# Mutating a minibinder against a zinc ABC transporter substrate-binding protein

The target is the zinc ABC transporter substrate-binding protein from Halorubrum sp. BOL3-1.

Target sequence: MDGENAEVYADNAAAYRDQLEELDSEIQSVADDASKNTLFVAGHDAFQYLEDRYGLRVESLTGLSPDDQPTPRDIERAQDIIDEHGLAHVCADPLESQTAAEQLVEETDATGMLPLTAIPGQTGEWADNDWGYIEIMENINLDTLETALNA

Starting binder: GSGSGSGSGSVEEYANDPAFKEIMRLIKEAAYSKDKKELAREAAEILKENYEDPEELALLIAMELDKPKNPEEFAHFEFIFFMLDMVFELEENQ

Co-folded model of the target and the binder:
Amino acid sequence: MDGENAEVYADNAAAYRDQLEELDSEIQSVADDASKNTLFVAGHDAFQYLEDRYGLRVESLTGLSPDDQPTPRDIERAQDIIDEHGLAHVCADPLESQTAAEQLVEETDATGMLPLTAIPGQTGEWADNDWGYIEIMENINLDTLETALNA
Amino acid sequence: GSGSGSGSGSVEEYANDPAFKEIMRLIKEAAYSKDKKELAREAAEILKENYEDPEELALLIAMELDKPKNPEEFAHFEFIFFMLDMVFELEENQ
Repeated sequence: MDGENAEVYADNAAAYRDQLEELDSEIQSVADDASKNTLFVAGHDAFQYLEDRYGLRVESLTGLSPDDQPTPRDIERAQDIIDEHGLAHVCADPLESQTAAEQLVEETDATGMLPLTAIPGQTGEWADNDWGYIEIMENINLDTLETALNA
Repeated sequence: GSGSGSGSGSVEEYANDPAFKEIMRLIKEAAYSKDKKELAREAAEILKENYEDPEELALLIAMELDKPKNPEEFAHFEFIFFMLDMVFELEENQ
């Protein structure tokens, strides 16, 4: 009775797997070709997969939430990370407050912010384009990795 | 009768299965946990222990959550990618 639907879902799952494998290859290529290997995130560190699978390093400030005003100690800690790794950017999740990241860019030697998101979500453009995990990774995170790791 | 919704071959087919419910609970827990990798490992183990095609079901779960309808059902990219990697990695020996 449901064999035809099961086959359609199996075909869709196989296609999704192919897309994930292509994404994996793209991320691996960016990580392999990059001149740096470290990202700084102003917010929650939910990127252990990047570290474990692709050998990247993700630094963050323990105790700083995206909607906090960074303290002078937070700014000092961020500047130390930037200096240690030669970083140009602060990464922030577009789905969260930009308050901490904006202040860190203003108060450190970082020259800009880049988007890096850990959650599939719906901001205007993403929803308008019907983006899911793969599209968000390709169109937001992958571009950030390439820029930040070569800046 | 009328054609029922096309639930066959989708995650809806598994909604009342205790093992599947536990996977969904782990997904919810992962949203609030620093231990996302360990929770993903638990989900992958459940998939492999309880289903004939754990790779396909893991992909169906990821596809179902890919465009979230309810924030409480979201998982971070980290959980989903670890779960998928662990399900597919166990197809490799050693």

All structures here are predictions, and every verdict on binding is computed from them rather than measured.

## Mutant 1: L59R/A75I/F88W

The binder's L59, on helix 4, rests against target A13 and R17, and its F88, on helix 5, also meets R17. Its loop residue A75 grazes target P120 and Y133. The modelled interface deteriorates sharply, so the starting sequence remains the working design. The mutant has no reliable placement on the target. An arginine facing R17 could be repelled, though the other two mutations may also contribute.

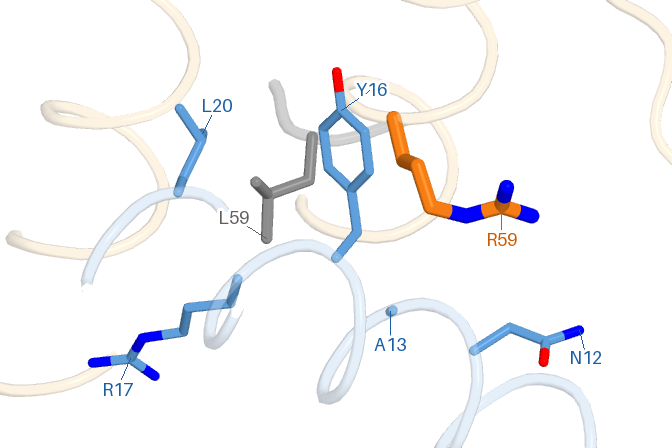
L59R near target N12, A13, Y16, R17 and L20, with the old side chain gray, the new one orange and target residues blue. Only one of the repeated predictions is pictured each time, with dashes for its possible hydrogen bonds; the description keeps to bonds found in a majority of the models.

## Mutant 2: K36R/F82Y

K36, on binder helix 3, has no lasting contact, while F82, on helix 5, lies against target Q48, Y49 and D52. This mutant is predicted to bind better and becomes the working design. Y82 keeps that packing and adds hydrogen bonds to D52 and the backbone of Q48 and Y49. Since R36 only brushes target A46, the new hydroxyl is the likelier cause.

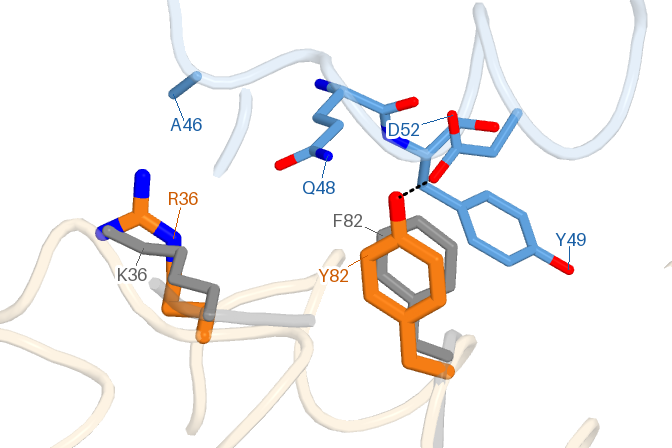
F82Y and K36R with target A46, Q48, Y49 and D52.

## Mutant 3: K67L/F74L

In the binder loop between helices 4 and 5, K67 touches target D130 and forms a salt bridge with E135, while F74 covers target P120 and G121. Computed binding is essentially unchanged, and neither mutation is kept. L67 meets target P120, G121 and Y133, and L74 retains P120. Nonpolar packing may offset the lost charge pair.

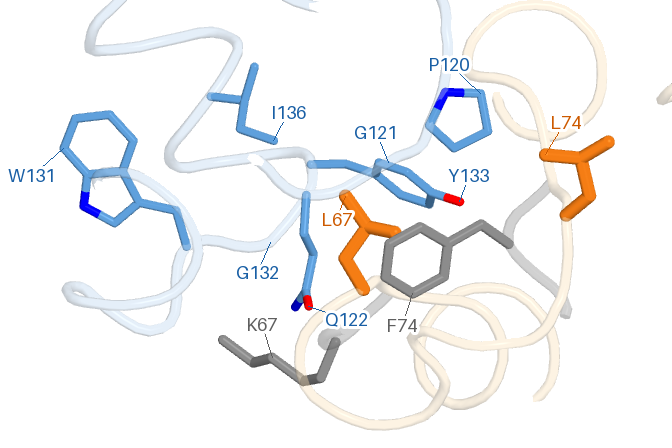
K67L and F74L beside target P120, G121 and Y133.

## Mutant 4: M63E/F74K/F81M

M63, on binder helix 4, sits against target N12, A13 and Y16. Binder F74 covers target P120 and G121, and F81, on helix 5, meets target Y49 and M137. The mutant comes out far behind in the prediction and is dropped. E63 loses A13, K74 hardly engages, and M81 holds only Y49. Putting charges at two packing positions probably hurts, but the three effects cannot be separated.

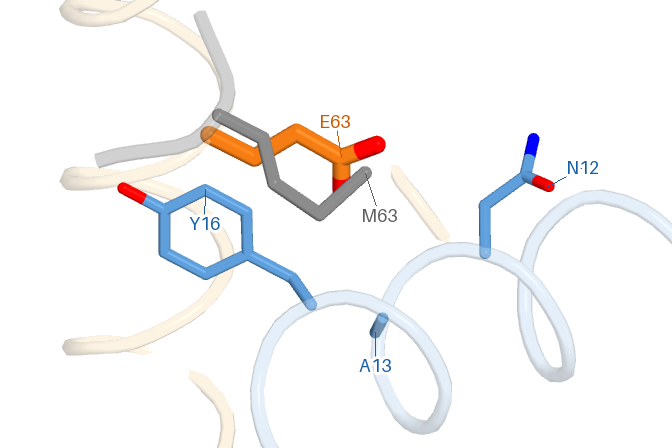
M63E with target N12, A13 and Y16.

## Mutant 5: R36A/L60F/P71T

Binder R36 brushes target A46, L60 on helix 4 touches target Y9, and loop residue P71 meets target Q122. The prediction hardly moves, and the working design stands. F60 adds target A13, while A36 loses contact and T71 only skims the target. Neither R36 nor P71 seems essential.

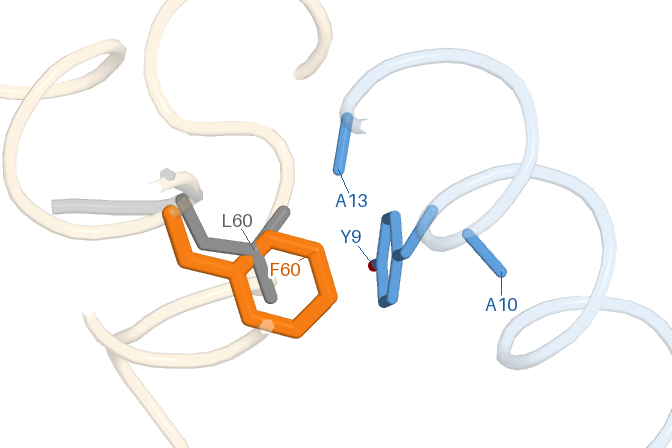
L60F with target Y9, A10 and A13.

## Mutant 6: S10V

S10, on binder helix 1, lies against target Y9. Computed binding goes up, and V10 is carried forward. Valine touches the same ring and probably gives it a better nonpolar partner. Nearby, binder E13 gains a hydrogen bond to Y9, and binder L60 takes over from M63 against target A13.

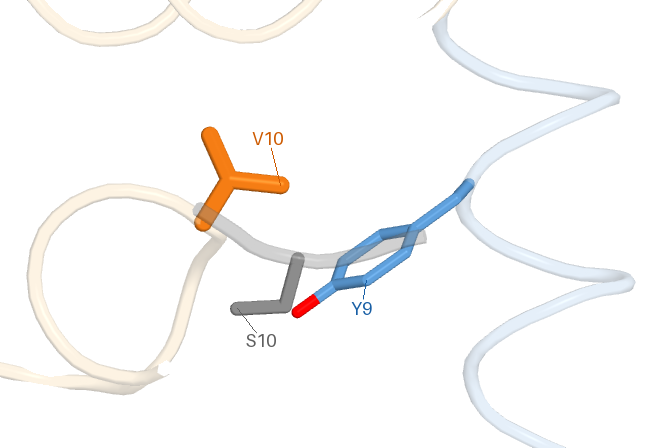
S10V beside target Y9.

## Mutant 7: E92K

E92, in the binder's tail, makes no consistent contact. The mutant finishes level in the prediction and is not retained. K92 reaches target D52 and R53, and binder D85 pairs with R53, but these probably exposed contacts seem to add little.

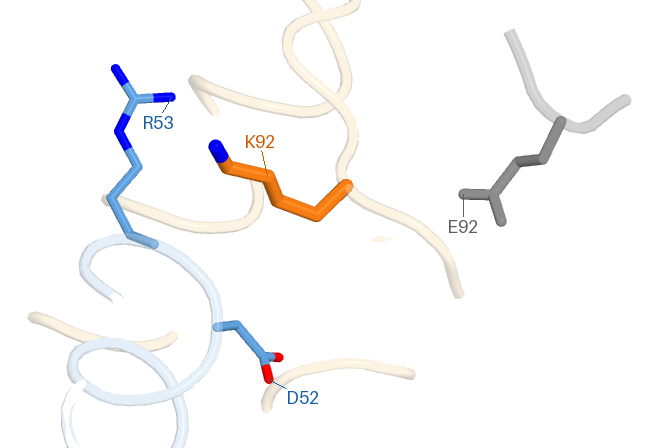
E92K near target D52 and R53, with the old binder superimposed on the new pose.

## Mutant 8: D66S/F88Y

D66, on binder helix 4, hydrogen-bonds to target Y16 and the Y133 backbone, close to the negative charge of E135. Binder F88 leans on target R17. Predicted binding stays about the same, and both mutations are left behind. S66 holds Y133 through packing and a backbone hydrogen bond, while Y88 disengages. Relief of charge repulsion may balance the losses.

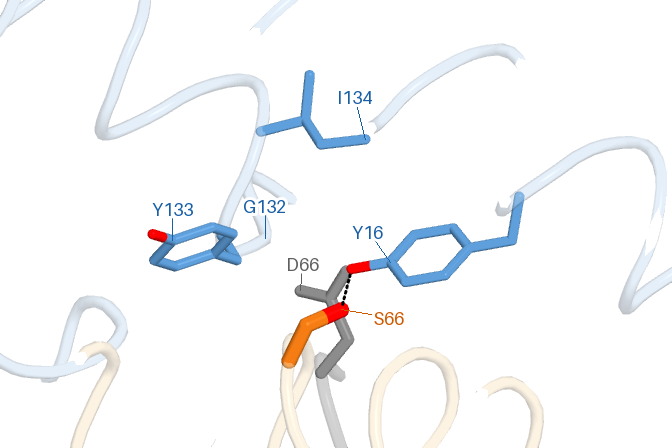
D66S with target Y16, G132, Y133 and I134.

## Mutant 9: E56L/A75V/H76S

E56, on binder helix 4, grazes target Y9, A10 and A13. In the binder loop, the A75 backbone bonds to target Y133, and H76 engages target A118 and P120. The modelled interface holds steady, leaving the working design unchanged. V75 preserves the backbone bond, and L56 and S76 make only glancing contacts, suggesting that the histidine is dispensable.

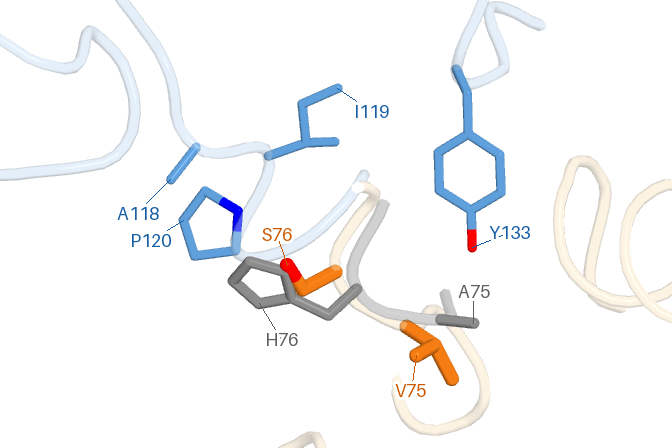
H76S and A75V with target A118, I119, P120 and Y133.

## Mutant 10: E56D/E78R/F81Y

Binder E56 is peripheral, but on helix 5, E78 hydrogen-bonds to the backbone of target Q48 and Y49, and binder F81 contacts Y49. This mutant is expected to be a weaker binder and is discarded. R78 trades those bonds for contact with target A46. Y81 gains a hydrogen bond to target Y16 and broader packing, and D56 touches target A13. The charge reversal is the main suspect, since arginine cannot accept bonds from backbone amides as a carboxylate can.

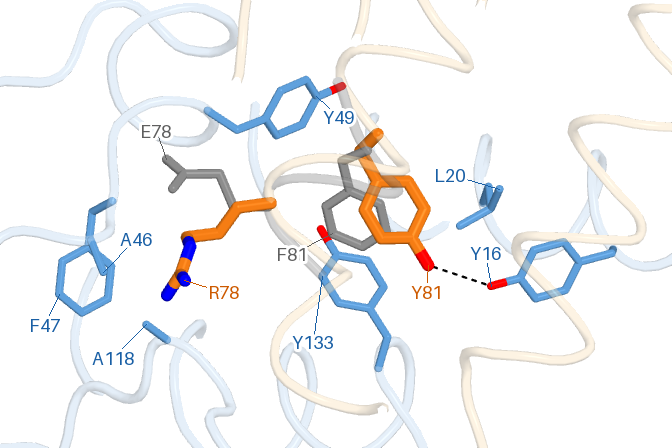
F81Y and E78R among target Y16, L20, A46, Y49 and Y133.

## Mutant 11: E56S/D66R/E89A

Binder D66 bridges target Y16 and Y133, whereas E56 is barely engaged and E89, in the tail, is free. Computed binding goes down, so the working design stays. S56 and A89 offer little contact. R66 has only a backbone bond to Y133, and neighbouring K67 loses its bonds to target D130 and E135. A long cation beside that lysine may unsettle the patch in a way serine does not.

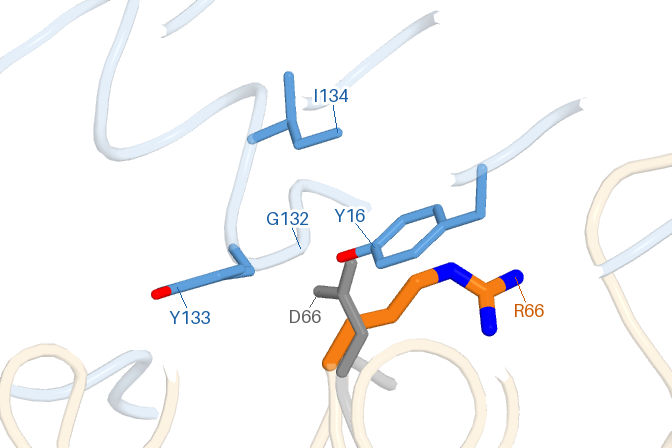
D66R with target Y16, G132, Y133 and I134.

## Mutant 12: K67S

Binder K67 bonds to the backbone of target D130, touches G132 and pairs with E135. The mutant is predicted to bind about equally well and is not adopted. S67 keeps none of these contacts, so they apparently contribute little, perhaps because water competes for them.

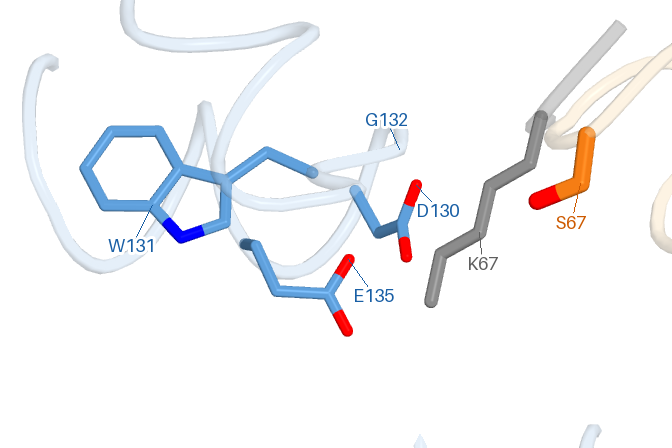
K67S near target D130, W131, G132 and E135.

## Mutant 13: D66M/F81L

Binder D66 bonds to target Y16 and Y133, and F81 rests on target Y49. The prediction is again roughly a tie, and neither mutation is kept. The binder shifts, with M66 against Y16 and Y133 and L81 against Y49 and Y133. Nonpolar packing seems able to replace the aspartate's side-chain bonds.

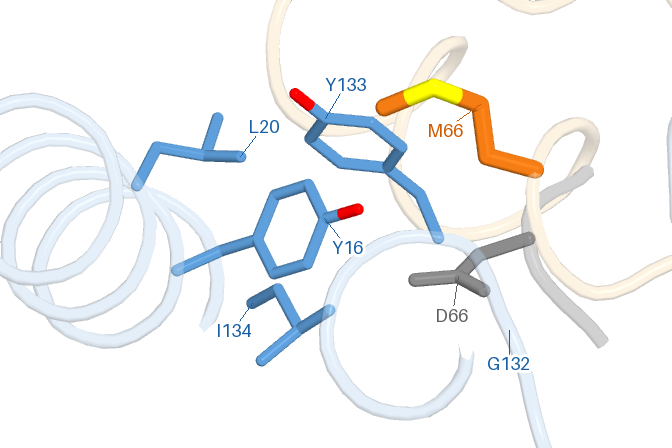
D66M with target Y16, L20 and Y133.

## Mutant 14: A31K/A75V/F81M

A31, on binder helix 2, has no regular target partner. The binder's A75 backbone bonds to target Y133, and its F81 touches target Y49. The modelled interface improves, and all three mutations enter the working design. K31 stays unengaged and V75 skims target I119 and P120, but M81 reaches target L20, Y49 and Y133. Flexible methionine plausibly fits this hydrophobic patch better. Its effect is not isolated, and it does not rescue mutant 4.

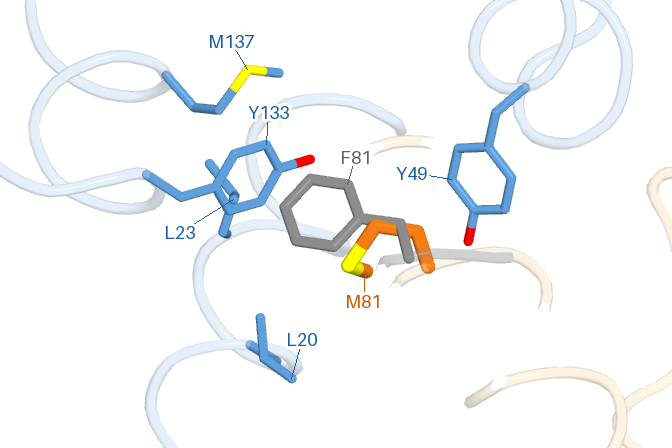
F81M among target L20, L23, Y49, Y133 and M137.

## Mutant 15: A62Q/V75Y/H76N

A62, on binder helix 4, abuts target Y16. In the loop, V75 skims target I119 and P120, and H76 now touches target A46. The mutant is predicted to bind worse and is set aside. Y75 remains marginal, and N76 bonds to the A46 backbone. Q62 hydrogen-bonds to Y16 while binder D66 loses that residue, which hints at crowding.

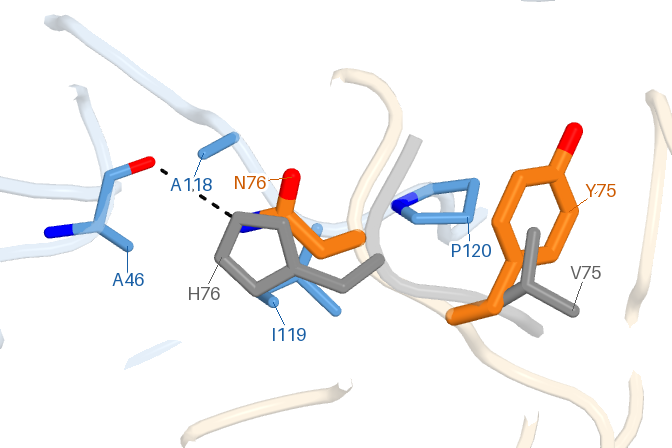
H76N and V75Y with target A46, A118, I119 and P120.

## Mutant 16: M81F/Y82L

Binder M81 nestles among target L20, Y49 and Y133, and Y82 hydrogen-bonds to target Q48, Y49 and D52. This pair comes out behind in the prediction and is rejected. F81 contacts target Y49, R53 and Y54 instead, and L82 merely touches Y49. Both the lost hydrogen bonds and the vacated hydrophobic patch probably matter.

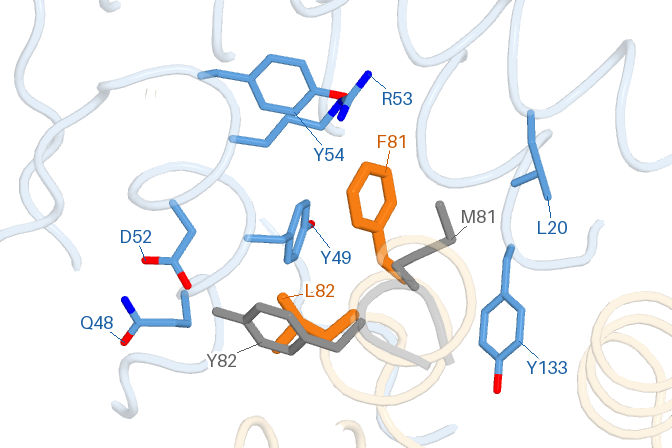
Y82L and M81F with target L20, Q48, Y49, D52, R53, Y54 and Y133.

## Mutant 17: E56Q/A62I/F74W

Binder E56 now contacts target Y9 and A10, A62 abuts target Y16, and F74 lies on target I119 and G121. The modelled interface deteriorates, and the mutations are dropped. Q56 loosens, I62 keeps Y16, and W74 spreads over target P120 to Q122, G132 and Y133. Binder M81 loses target L20, so the added bulk may disturb how helix 5 sits.

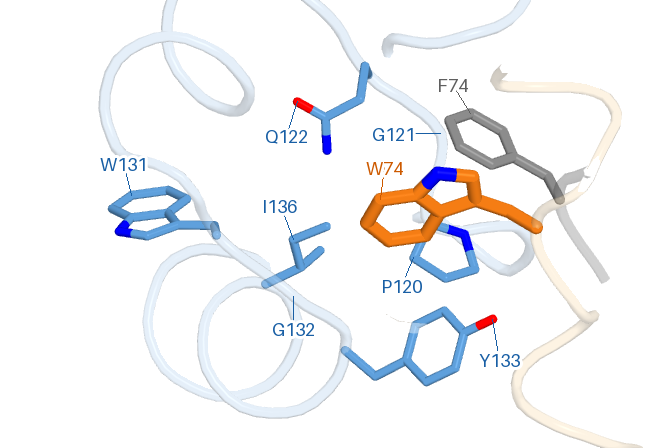
F74W beside target P120, G121, Q122, G132 and Y133.

## The final design and what the target wants

The best design is mutant 14, which carries S10V/A31K/K36R/A75V/F81M/F82Y. It is predicted to bind far better than the start, with a confidently modelled interface.

Final binder: GSGSGSGSGVVEEYANDPAFKEIMRLIKEAKYSKDRKELAREAAEILKENYEDPEELALLIAMELDKPKNPEEFVHFEFIMYMLDMVFELEENQ

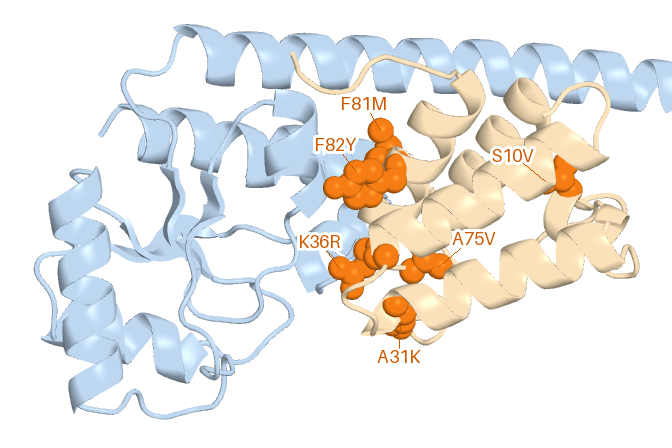
The final complex, with the target pale blue, the binder pale orange and side chains that differ from the start as orange spheres.

The predictions favor a binder anchored by helices 4 and 5. On helix 5, they prefer glutamate at 78 for the backbone of target Q48 to L50, methionine at 81 for target L20, Y49 and Y133, and tyrosine at 82 to pack and hydrogen-bond around target Q48, Y49 and D52. Along the target helix from Y9 to R17, they favor nonpolar binder residues: V10, L59, L60, M63 and a small A62. Among the improvements, only V10 is isolated by a single mutation.

Binder position 66 tolerates aspartate, serine or methionine, and the K67 salt bridge appears optional. Judging from combined mutations, the things to avoid are charges at 59, 63 and 74, arginine at 66 or 78, extra bulk at 62, and leucine in place of Y82.